The binder covers a patch of bacterial thioredoxin made up of the loop around its active site, neighbouring loops and the edges of nearby helices. Everything said here about structure and binding comes from computed models rather than measurement.

Target sequence: MGNFATDVTDAAFESNVLGSDKPVLVDFWAEWCGPCRMIAPSVEAVAEEFKGRASFYKMNVDENPVVPDKFGIRGIPTLILFKGGVEQERIVGAVSREAIAKVVGKYAGTAEAAA

Starting nanobody sequence: EVQLLESGGGLVQPGGSLRLSCAASGRTFSLYTMAWFRQAPGKERELVSEISTDGSTYYADSVKGRFTISRDNSKNTLYLQMNSLKPEDTAVYYCNARNTTVEVTFFYWGQGTLVTVSS

Predicted structure:
């Protein structure tokens, strides 16, 4: 079904997301969240489109309480774009594949061709 | 916003019983799906039981037949009756409230109440 957006935990968040030399999109979700399931195919499709130019993770908020609390996440799905270890932009709620790609494209453009 | 406050945790011997309460304040309690989660040391937080707005319930296999979730909308309170407690039920128990719109699910957590089952 897709493996371009991979799971991330509280323990791995700093190294994998904040420490990345690429833009990183994190999809915050939970099993009980219908809208999260609605956008999952779109997140995976964007992850495939931007392979090599941005990294994509998903974090289950039931299993990982620390990071979602630190970023004040009270509604899901929430997509946060990180670059340089800093939150750049967030989307709260189900949105189109095109809206997700537009946000990622803003940050994933030109610097990552050599990777 | 919704604030959730758990109570009723404590130390109990195996085979014993406890009743947890979660007092909710803020928005209308009756519109929320309510749940209990628990987190044992070194483990991920897991769903224990859930009660929907229409009264439908769910129980994790590990607690079926021993735990009963209920809600009292007039008191804005969620309950978990825990019977036949086992050492593996030892955890911090968290109250959870969720409300889903078309595009987003909002959620709220309480601070947790510790349940220790030990002889």
């Amino acid at each position: 079904m897709g493996n371009f957006a991979t799971d991330v935990t509280d323990a791995a968040f700093e190294s994998n997301v904040l420490g990345s030399d690429k833009p990183v999109l994190v999809d915050f979700w939970a099993e009980w969240c219908g809208p999260c399931r609605m956008i999952a195919p779109s997140v995976e499709a964007v992850a495939e489109e931007f392979k090599g130019r941005a990294s994509f993770y998903k974090m289950n908020v039931d299993e990982n309480p620390v990071v979602p609390d630190k970023f004040g996440i009270r509604g899901i799905p929430t997509l946060i774009l990180f670059k340089g270890g800093v939150e750049q932009e967030r989307i709260v709620g189900a949105v189109s594949r095109e809206a997700i790609a537009k946000v990622v494209g803003k940050y994933a453009g030109t610097a990552e061709a050599a990777a | 916003e919704v604030q959730l406050l758990e109570s009723g945790g404590g130390l109990v011997q195996p085979g014993g019983s406890l009743r947890l309460s979660c007092a909710a304040s803020g928005r209308t309690f009756s519109l929320y799906t309510m749940a209990w989660f628990r987190q044992a040391p070194g483990k991920e937080r897991e769903l224990v039981s859930e009660i929907s707005t229409d009264g439908s319930t769910y129980y994790a296999d590990s607690v079926k037949g021993r735990f009963t979730i209920s809600r009292d909308n007039s008191k804005n309170t969620l309950y978990l009756q825990m019977n036949s407690l086992k050492p593996e039920d030892t955890a911090v128990y968290y109250c959870n409230a969720r409300n889903t719109t078309v595009e987003v699910t909002f959620f709220y957590w309480g601070q947790g109440t510790l349940v220790t089952v030990s002889s």

Residues are numbered sequentially along each chain, not by an antibody scheme. The nanobody's CDR3 loop runs past the target's Trp32 and Pro35 and along its Ile73 to Ile76 stretch, while the framework meets the target's Asp62 and Glu63. Every swap below is in CDR3, and each mutant is made from the best design so far and compared with it.

## Mutant 1

What do R98Y and T105R do to the starting design?

Prediction: The mutant ranks far lower, and the model cannot place it reliably. The binder's Arg98 and Thr105 both rested against the target's Trp32, with Thr105 also making a backbone hydrogen bond to the target's Ile76. A long, charged arginine may not fit there, though either swap could be responsible.

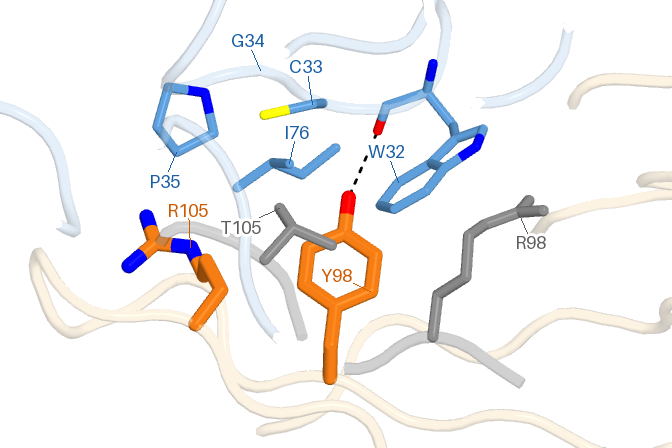
R98Y and T105R near the target's Trp32, Cys33 and Ile76, with old side chains gray, new ones orange and target residues blue. In every panel, a dashed line is a polar contact in that particular model; the description keeps to bonds found in a majority of the models.

## Mutant 2

How does the binder fare with V102T and F107W?

Prediction: It is a poorer predicted binder, with an uncertain position on the target. Its Val102 only grazed the target's Pro35 and Met38, but its Phe107 nestled among the target's Trp32, Val61 and Ile73 to Ile76. Tryptophan's double ring may be too large for that mostly hydrophobic pocket.

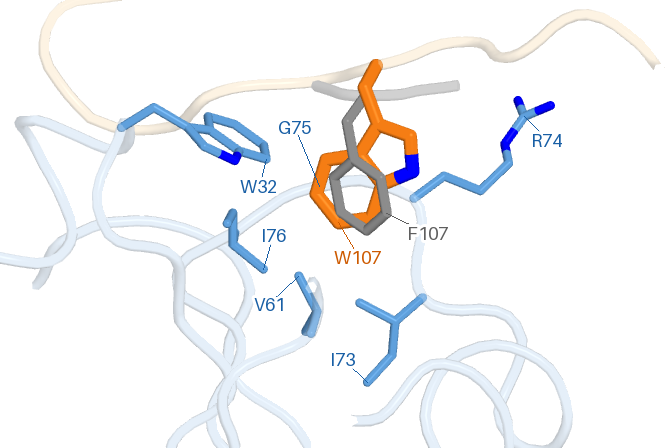
F107W among the target's Trp32, Val61, Ile73 and Ile76.

## Mutant 3

What follows from R98D with V102Y?

Prediction: This pair comes out far behind, yielding no dependable complex. Aspartate reverses the charge at binder position 98 and shortens the side chain that reached the target's Trp32. Tyrosine adds bulk at 102, where there was little contact. Their effects cannot be separated.

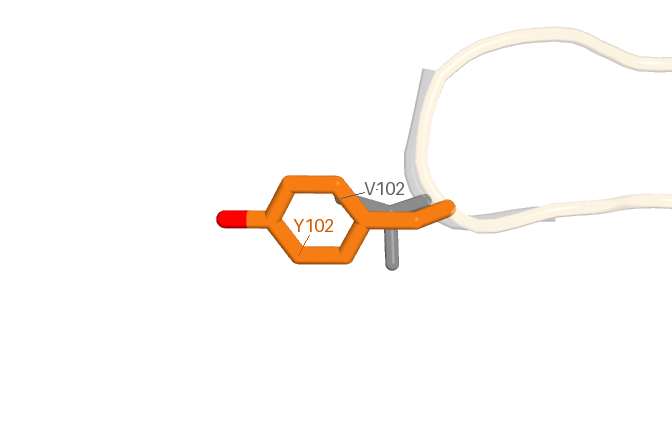
V102Y, with no target residue close enough to be drawn.

## Mutant 4

Where do F106W and F107Y leave the design?

Prediction: It ranks about level, so the starting design stays. The binder's Trp106 adds the target's Arg74 and Val92 to the existing Gly75 contact. Its Tyr107 keeps most of the pocket, loses Gly75 and gains a hydrogen bond to the backbone of the target's Ile73. These aromatics seem tolerated, but the extra contacts bring no net gain.

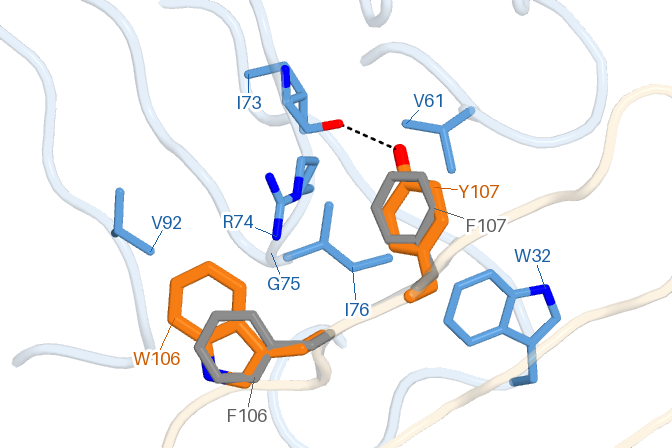
F106W and F107Y beside the target's Trp32, Ile73, Arg74 and Val92.

## Mutant 5

What is the effect of E103F and T105A?

Prediction: The mutant ranks higher, and both swaps are carried forward. The binder's Phe103 keeps the backbone hydrogen bond to the target's Ala94 and now also packs against that residue. Its Ala105 still touches the target's Trp32 and bonds to the Ile76 backbone. Less polar side chains may suit this oily surface, although neither swap is tested alone.

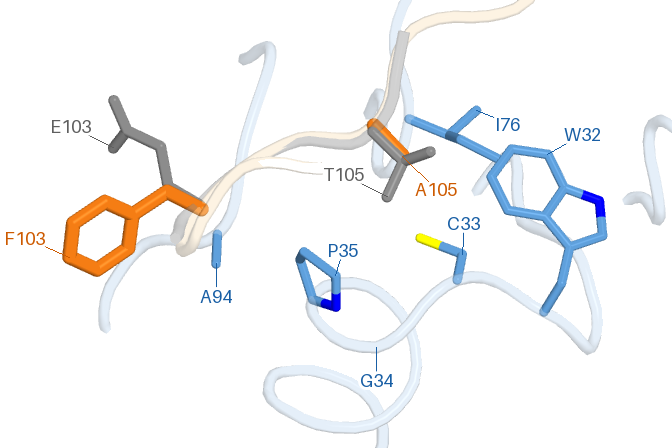
E103F and T105A near the target's Trp32, Ile76 and Ala94.

## Mutant 6

How do R98L and A105G compare with the best design so far?

Prediction: They rank worse. The binder's Leu98 still meets the target's Trp32, but Gly105 loses that contact, keeping only its backbone bond to the target's Ile76. The binder's Phe103 also stops packing against the target's Ala94. Removing alanine's methyl group may leave a gap and loosen the loop, and losing arginine may add to the cost.

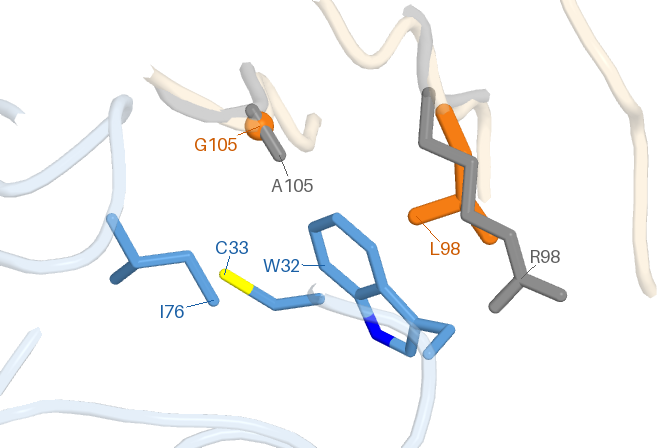
R98L and A105G beside the target's Trp32, Cys33 and Ile76.

## Mutant 7

What happens with R98F and F103L?

Prediction: By the model, this mutant is much less likely to bind, and its placement is unreliable. The binder gives up the arginine beside the target's Trp32 and the ring against the target's Ala94. Both replacements are hydrophobic, so that property alone appears insufficient.

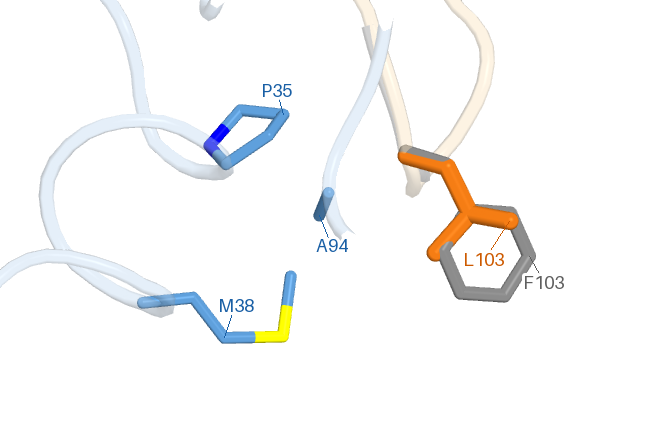
F103L near the target's Pro35, Met38 and Ala94.

## Mutant 8

What do the two tyrosines of T101Y and F106Y bring?

Prediction: The mutant comes out ahead and becomes the best design so far. Binder position 101 still only brushes the target's Pro35, and 106 still lies on the target's Gly75, so their own contacts do not explain the gain. The binder's Phe103 now reaches the target's Met38, perhaps through a small shift of the loop.

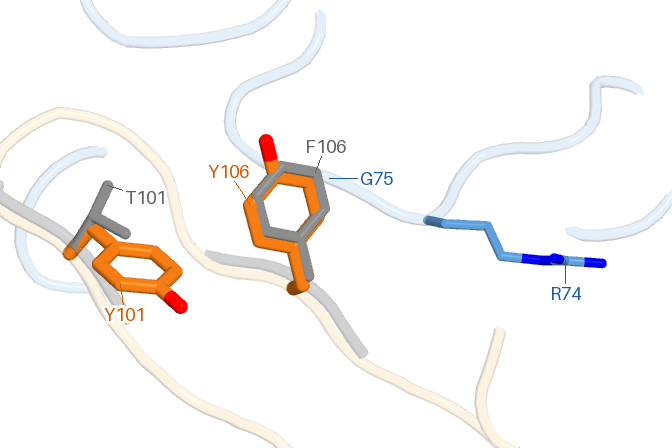
T101Y and F106Y with the target's Arg74 and Gly75.

## Mutant 9

How does R98H combined with Y106L turn out?

Prediction: The combination ranks lower. The binder's His98 stays against the target's Trp32, but Leu106 only skims the target's Gly75 and Arg74. Glycine has no side chain to shield its backbone, so a flat ring may cover it better than branched leucine does.

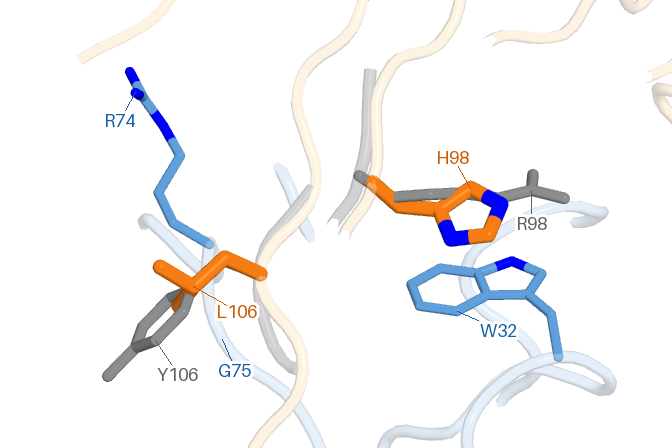
R98H and Y106L near the target's Trp32, Arg74 and Gly75.

## Mutant 10

What comes of R98M and F103Y?

Prediction: The result is a much poorer predicted binder. Its Met98 still touches the target's Trp32, and Tyr103 retains the target's Met38 and Ala94, backbone bond included. The contacts leave the drop unexplained; the lost charge or the added hydroxyl could be involved.

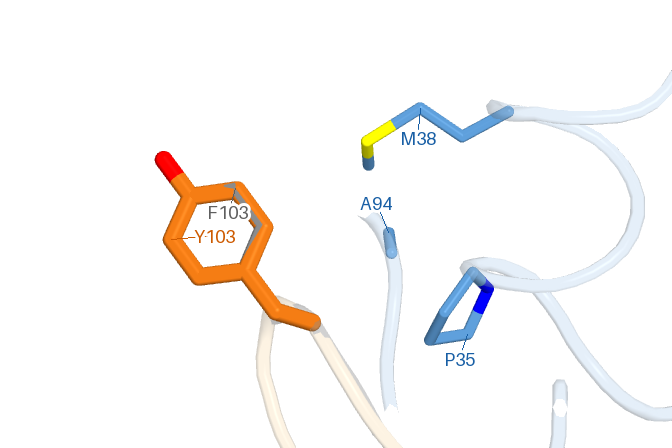
F103Y beside the target's Pro35, Met38 and Ala94.

## Mutant 11

Where do V102I and A105W place the binder?

Prediction: It falls far behind. Its Ile102 is as peripheral as valine was, while Trp105 spreads over the target's Trp32, Cys33, Pro35 and Ile76. Meanwhile the binder's Arg98 and Phe107 lose the target's Trp32, and its Thr100 loses Pro35. The large ring seems to gain contacts by displacing its neighbours.

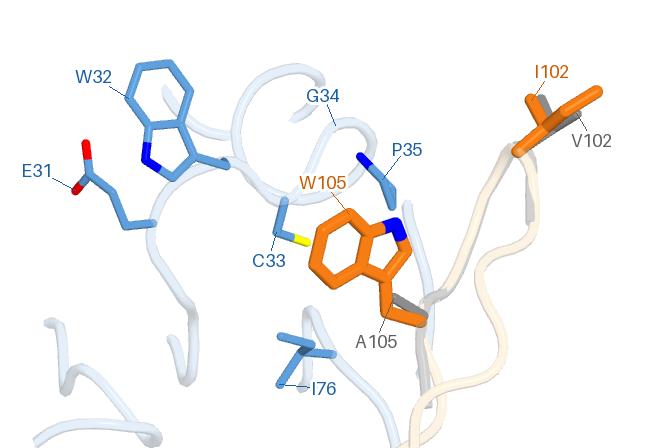
V102I and A105W with the target's Trp32, Cys33, Pro35 and Ile76.

## Mutant 12

What do T100L and V102M change?

Prediction: The design ranks worse. The binder's Leu100 lies against the target's Pro35 as threonine did, while Met102 makes no lasting contact. Further along, the binder's Phe103 stops packing on the target's Ala94, and its Val104 trades the target's Gly93 for Val92. The loop may be settling less favorably.

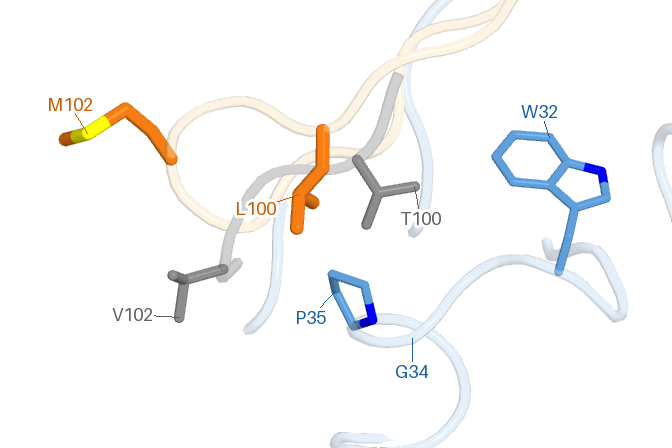
T100L and V102M near the target's Trp32, Gly34 and Pro35.

## Mutant 13

How does the design respond to Y106N and Y108D?

Prediction: It ranks much lower, with no trustworthy bound arrangement. The binder's Tyr106 covered the target's Gly75, and its Tyr108 leaned on the target's Arg74. Aspartate could in principle pair with that arginine, but short polar side chains apparently cannot replace both rings.

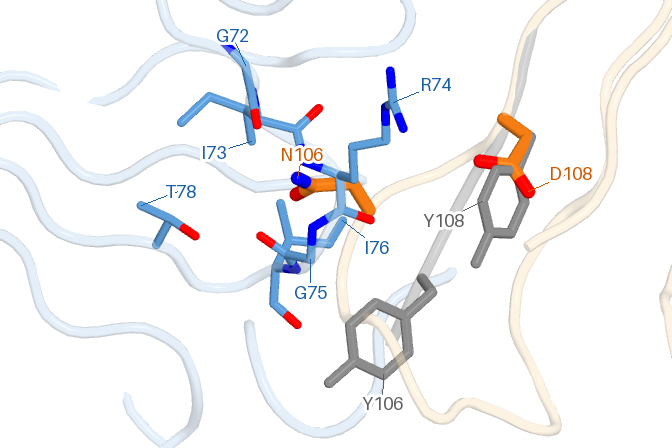
Y106N and Y108D laid onto the earlier design's pose, near the target's Ile73, Arg74 and Gly75.

## Mutant 14

What is the outcome of F103L with F107D?

Prediction: The model finds binding far less likely and settles on no convincing complex. The binder loses one ring against the target's Met38 and Ala94 and another in the pocket by the target's Trp32. Burying aspartate there is probably costly, although F103L also appeared in mutant 7, which dropped sharply too.

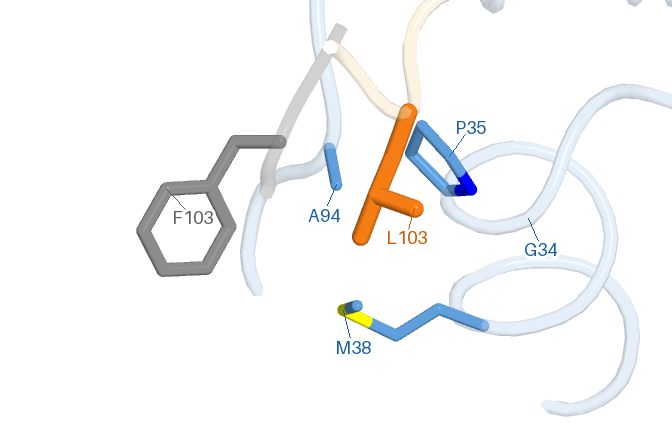
F103L laid onto the earlier design's pose, beside the target's Pro35, Met38 and Ala94.

## Mutant 15

How do Y106F and F107H perform?

Prediction: They rank far worse, leaving the binder's position in doubt. Phe106 restores a residue that sat on the target's Gly75 in earlier designs, so suspicion falls mainly on the binder's His107. Its smaller, more polar ring may be a weak match for the target's Val61, Ile73 and Ile76.

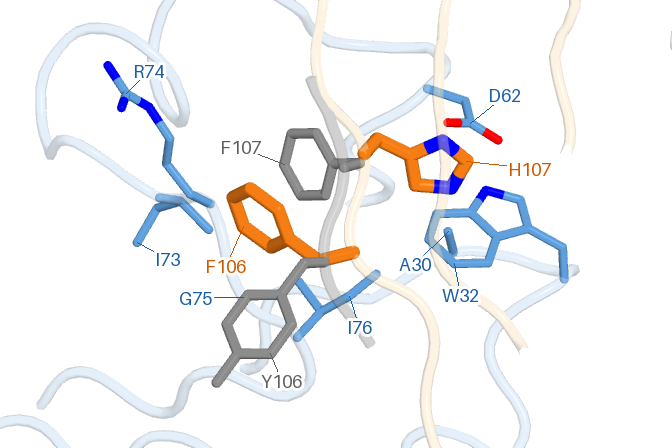
Y106F and F107H laid onto the earlier design's pose, near the target's Trp32, Ile73, Gly75 and Ile76.

## Mutant 16

What results from F107E and Y108E?

Prediction: The mutant trails by a wide margin, and no reliable complex emerges. Glutamates replace the binder's pocket-filling ring and the tyrosine beside the target's Arg74. Any attraction to that arginine probably cannot repay the lost packing and the cost of burying a charge.

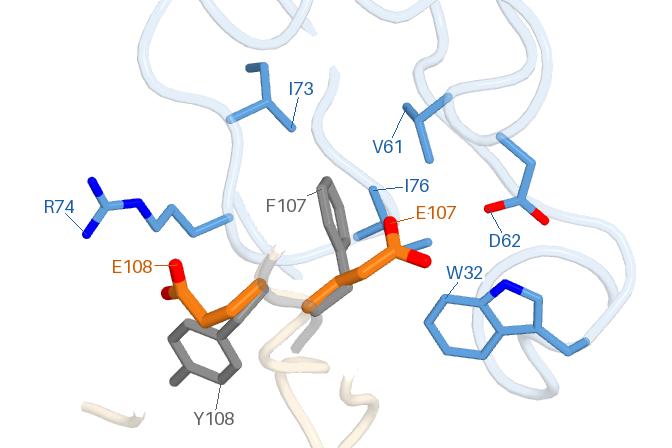
F107E and Y108E laid onto the earlier design's pose, by the target's Trp32, Val61 and Arg74.

## Mutant 17

How does R98W together with F107M rank?

Prediction: It ranks far lower. The binder's Trp98 touches the target's Trp32, and Met107 keeps all of phenylalanine's partners, including the backbone bond to the target's Arg74. The contacts offer no explanation, though flexible methionine may fill the pocket less snugly, and Arg98 is again missing.

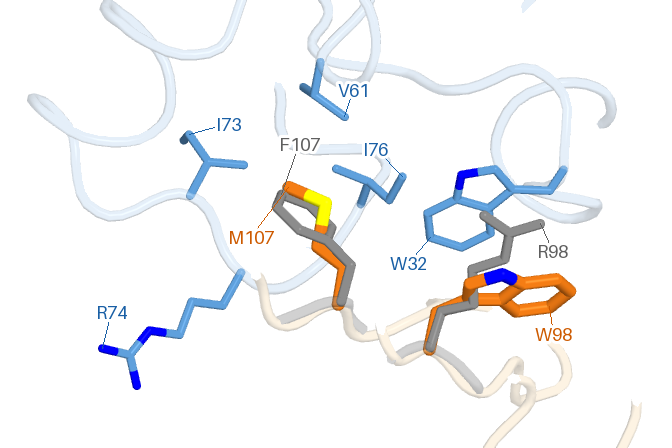
R98W and F107M with the target's Trp32, Val61, Arg74 and Ile76.

## Mutant 18

What do A105Q and F107I do?

Prediction: They make a far poorer predicted binder that the model cannot position with confidence. The binder's Ala105 and Phe107 both lay against the target's Trp32. Glutamine may crowd the first site, while branched isoleucine may be the wrong shape for the second.

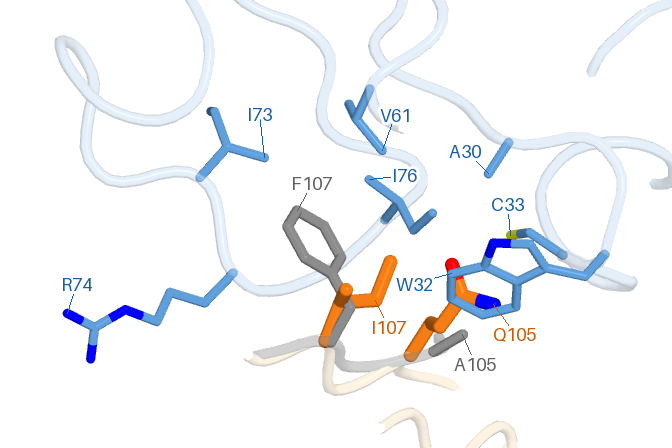
A105Q and F107I laid onto the earlier design's pose, near the target's Trp32, Cys33 and Ile76.

## Mutant 19

How does the binder fare with N99R and T100N?

Prediction: It ranks better, and both swaps are kept. Its Arg99 just reaches the target's Trp32, where asparagine had no steady contact. Its Asn100 gives up packing on the target's Pro35, instead touching Trp32 and hydrogen bonding to the backbone of Trp32 and Gly34. The binder's Ala105 also picks up the target's Cys33. The new bonds plausibly help, though the two swaps are not separated.

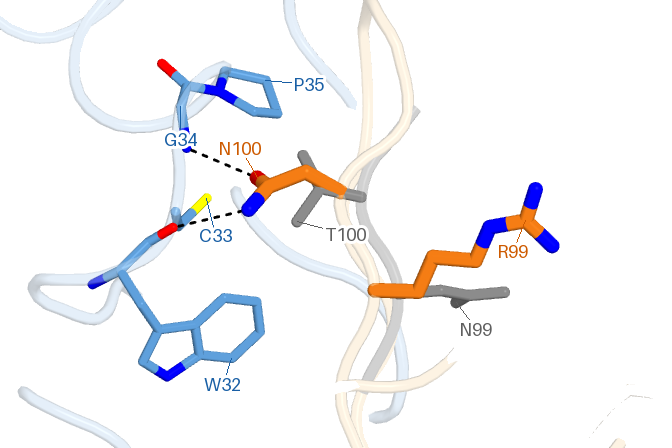
N99R and T100N beside the target's Trp32, Gly34 and Pro35.

## What the target wants

The best design overall is mutant 19, which carries N99R, T100N, T101Y, E103F, T105A and F106Y. It ranks far above the start, and its interface is modelled with confidence.

Final sequence: EVQLLESGGGLVQPGGSLRLSCAASGRTFSLYTMAWFRQAPGKERELVSEISTDGSTYYADSVKGRFTISRDNSKNTLYLQMNSLKPEDTAVYYCNARRNYVFVAYFYWGQGTLVTVSS

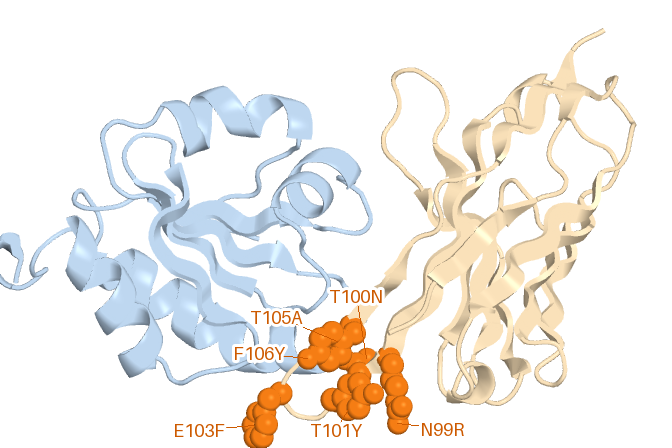
The whole final complex, with the target pale blue, the binder pale orange and side chains that differ from the start as orange spheres.

The predictions favor a CDR3 loop held by backbone hydrogen bonds from binder positions 103, 105 and 107 to the target's Ala94, Ile76 and Arg74. Binder position 107 does well with phenylalanine in the pocket by the target's Trp32, Val61, Ile73 and Ile76, and tyrosine appears tolerated. Also favored in the binder are a small alanine at 105, phenylalanine at 103 against the target's Met38 and Ala94, an aromatic ring at 106 over the target's Gly75, and asparagine at 100 bonding to the backbone of the target's Trp32 and Gly34.

Because the swaps come in pairs, these preferences are inferences. Every mutant that replaces the binder's Arg98, Val102 or Tyr108 ranks lower, so the predictions favor keeping them. They also argue against long or bulky side chains at 105, acidic ones at 107 and 108, and non-aromatic ones at 106 and 107.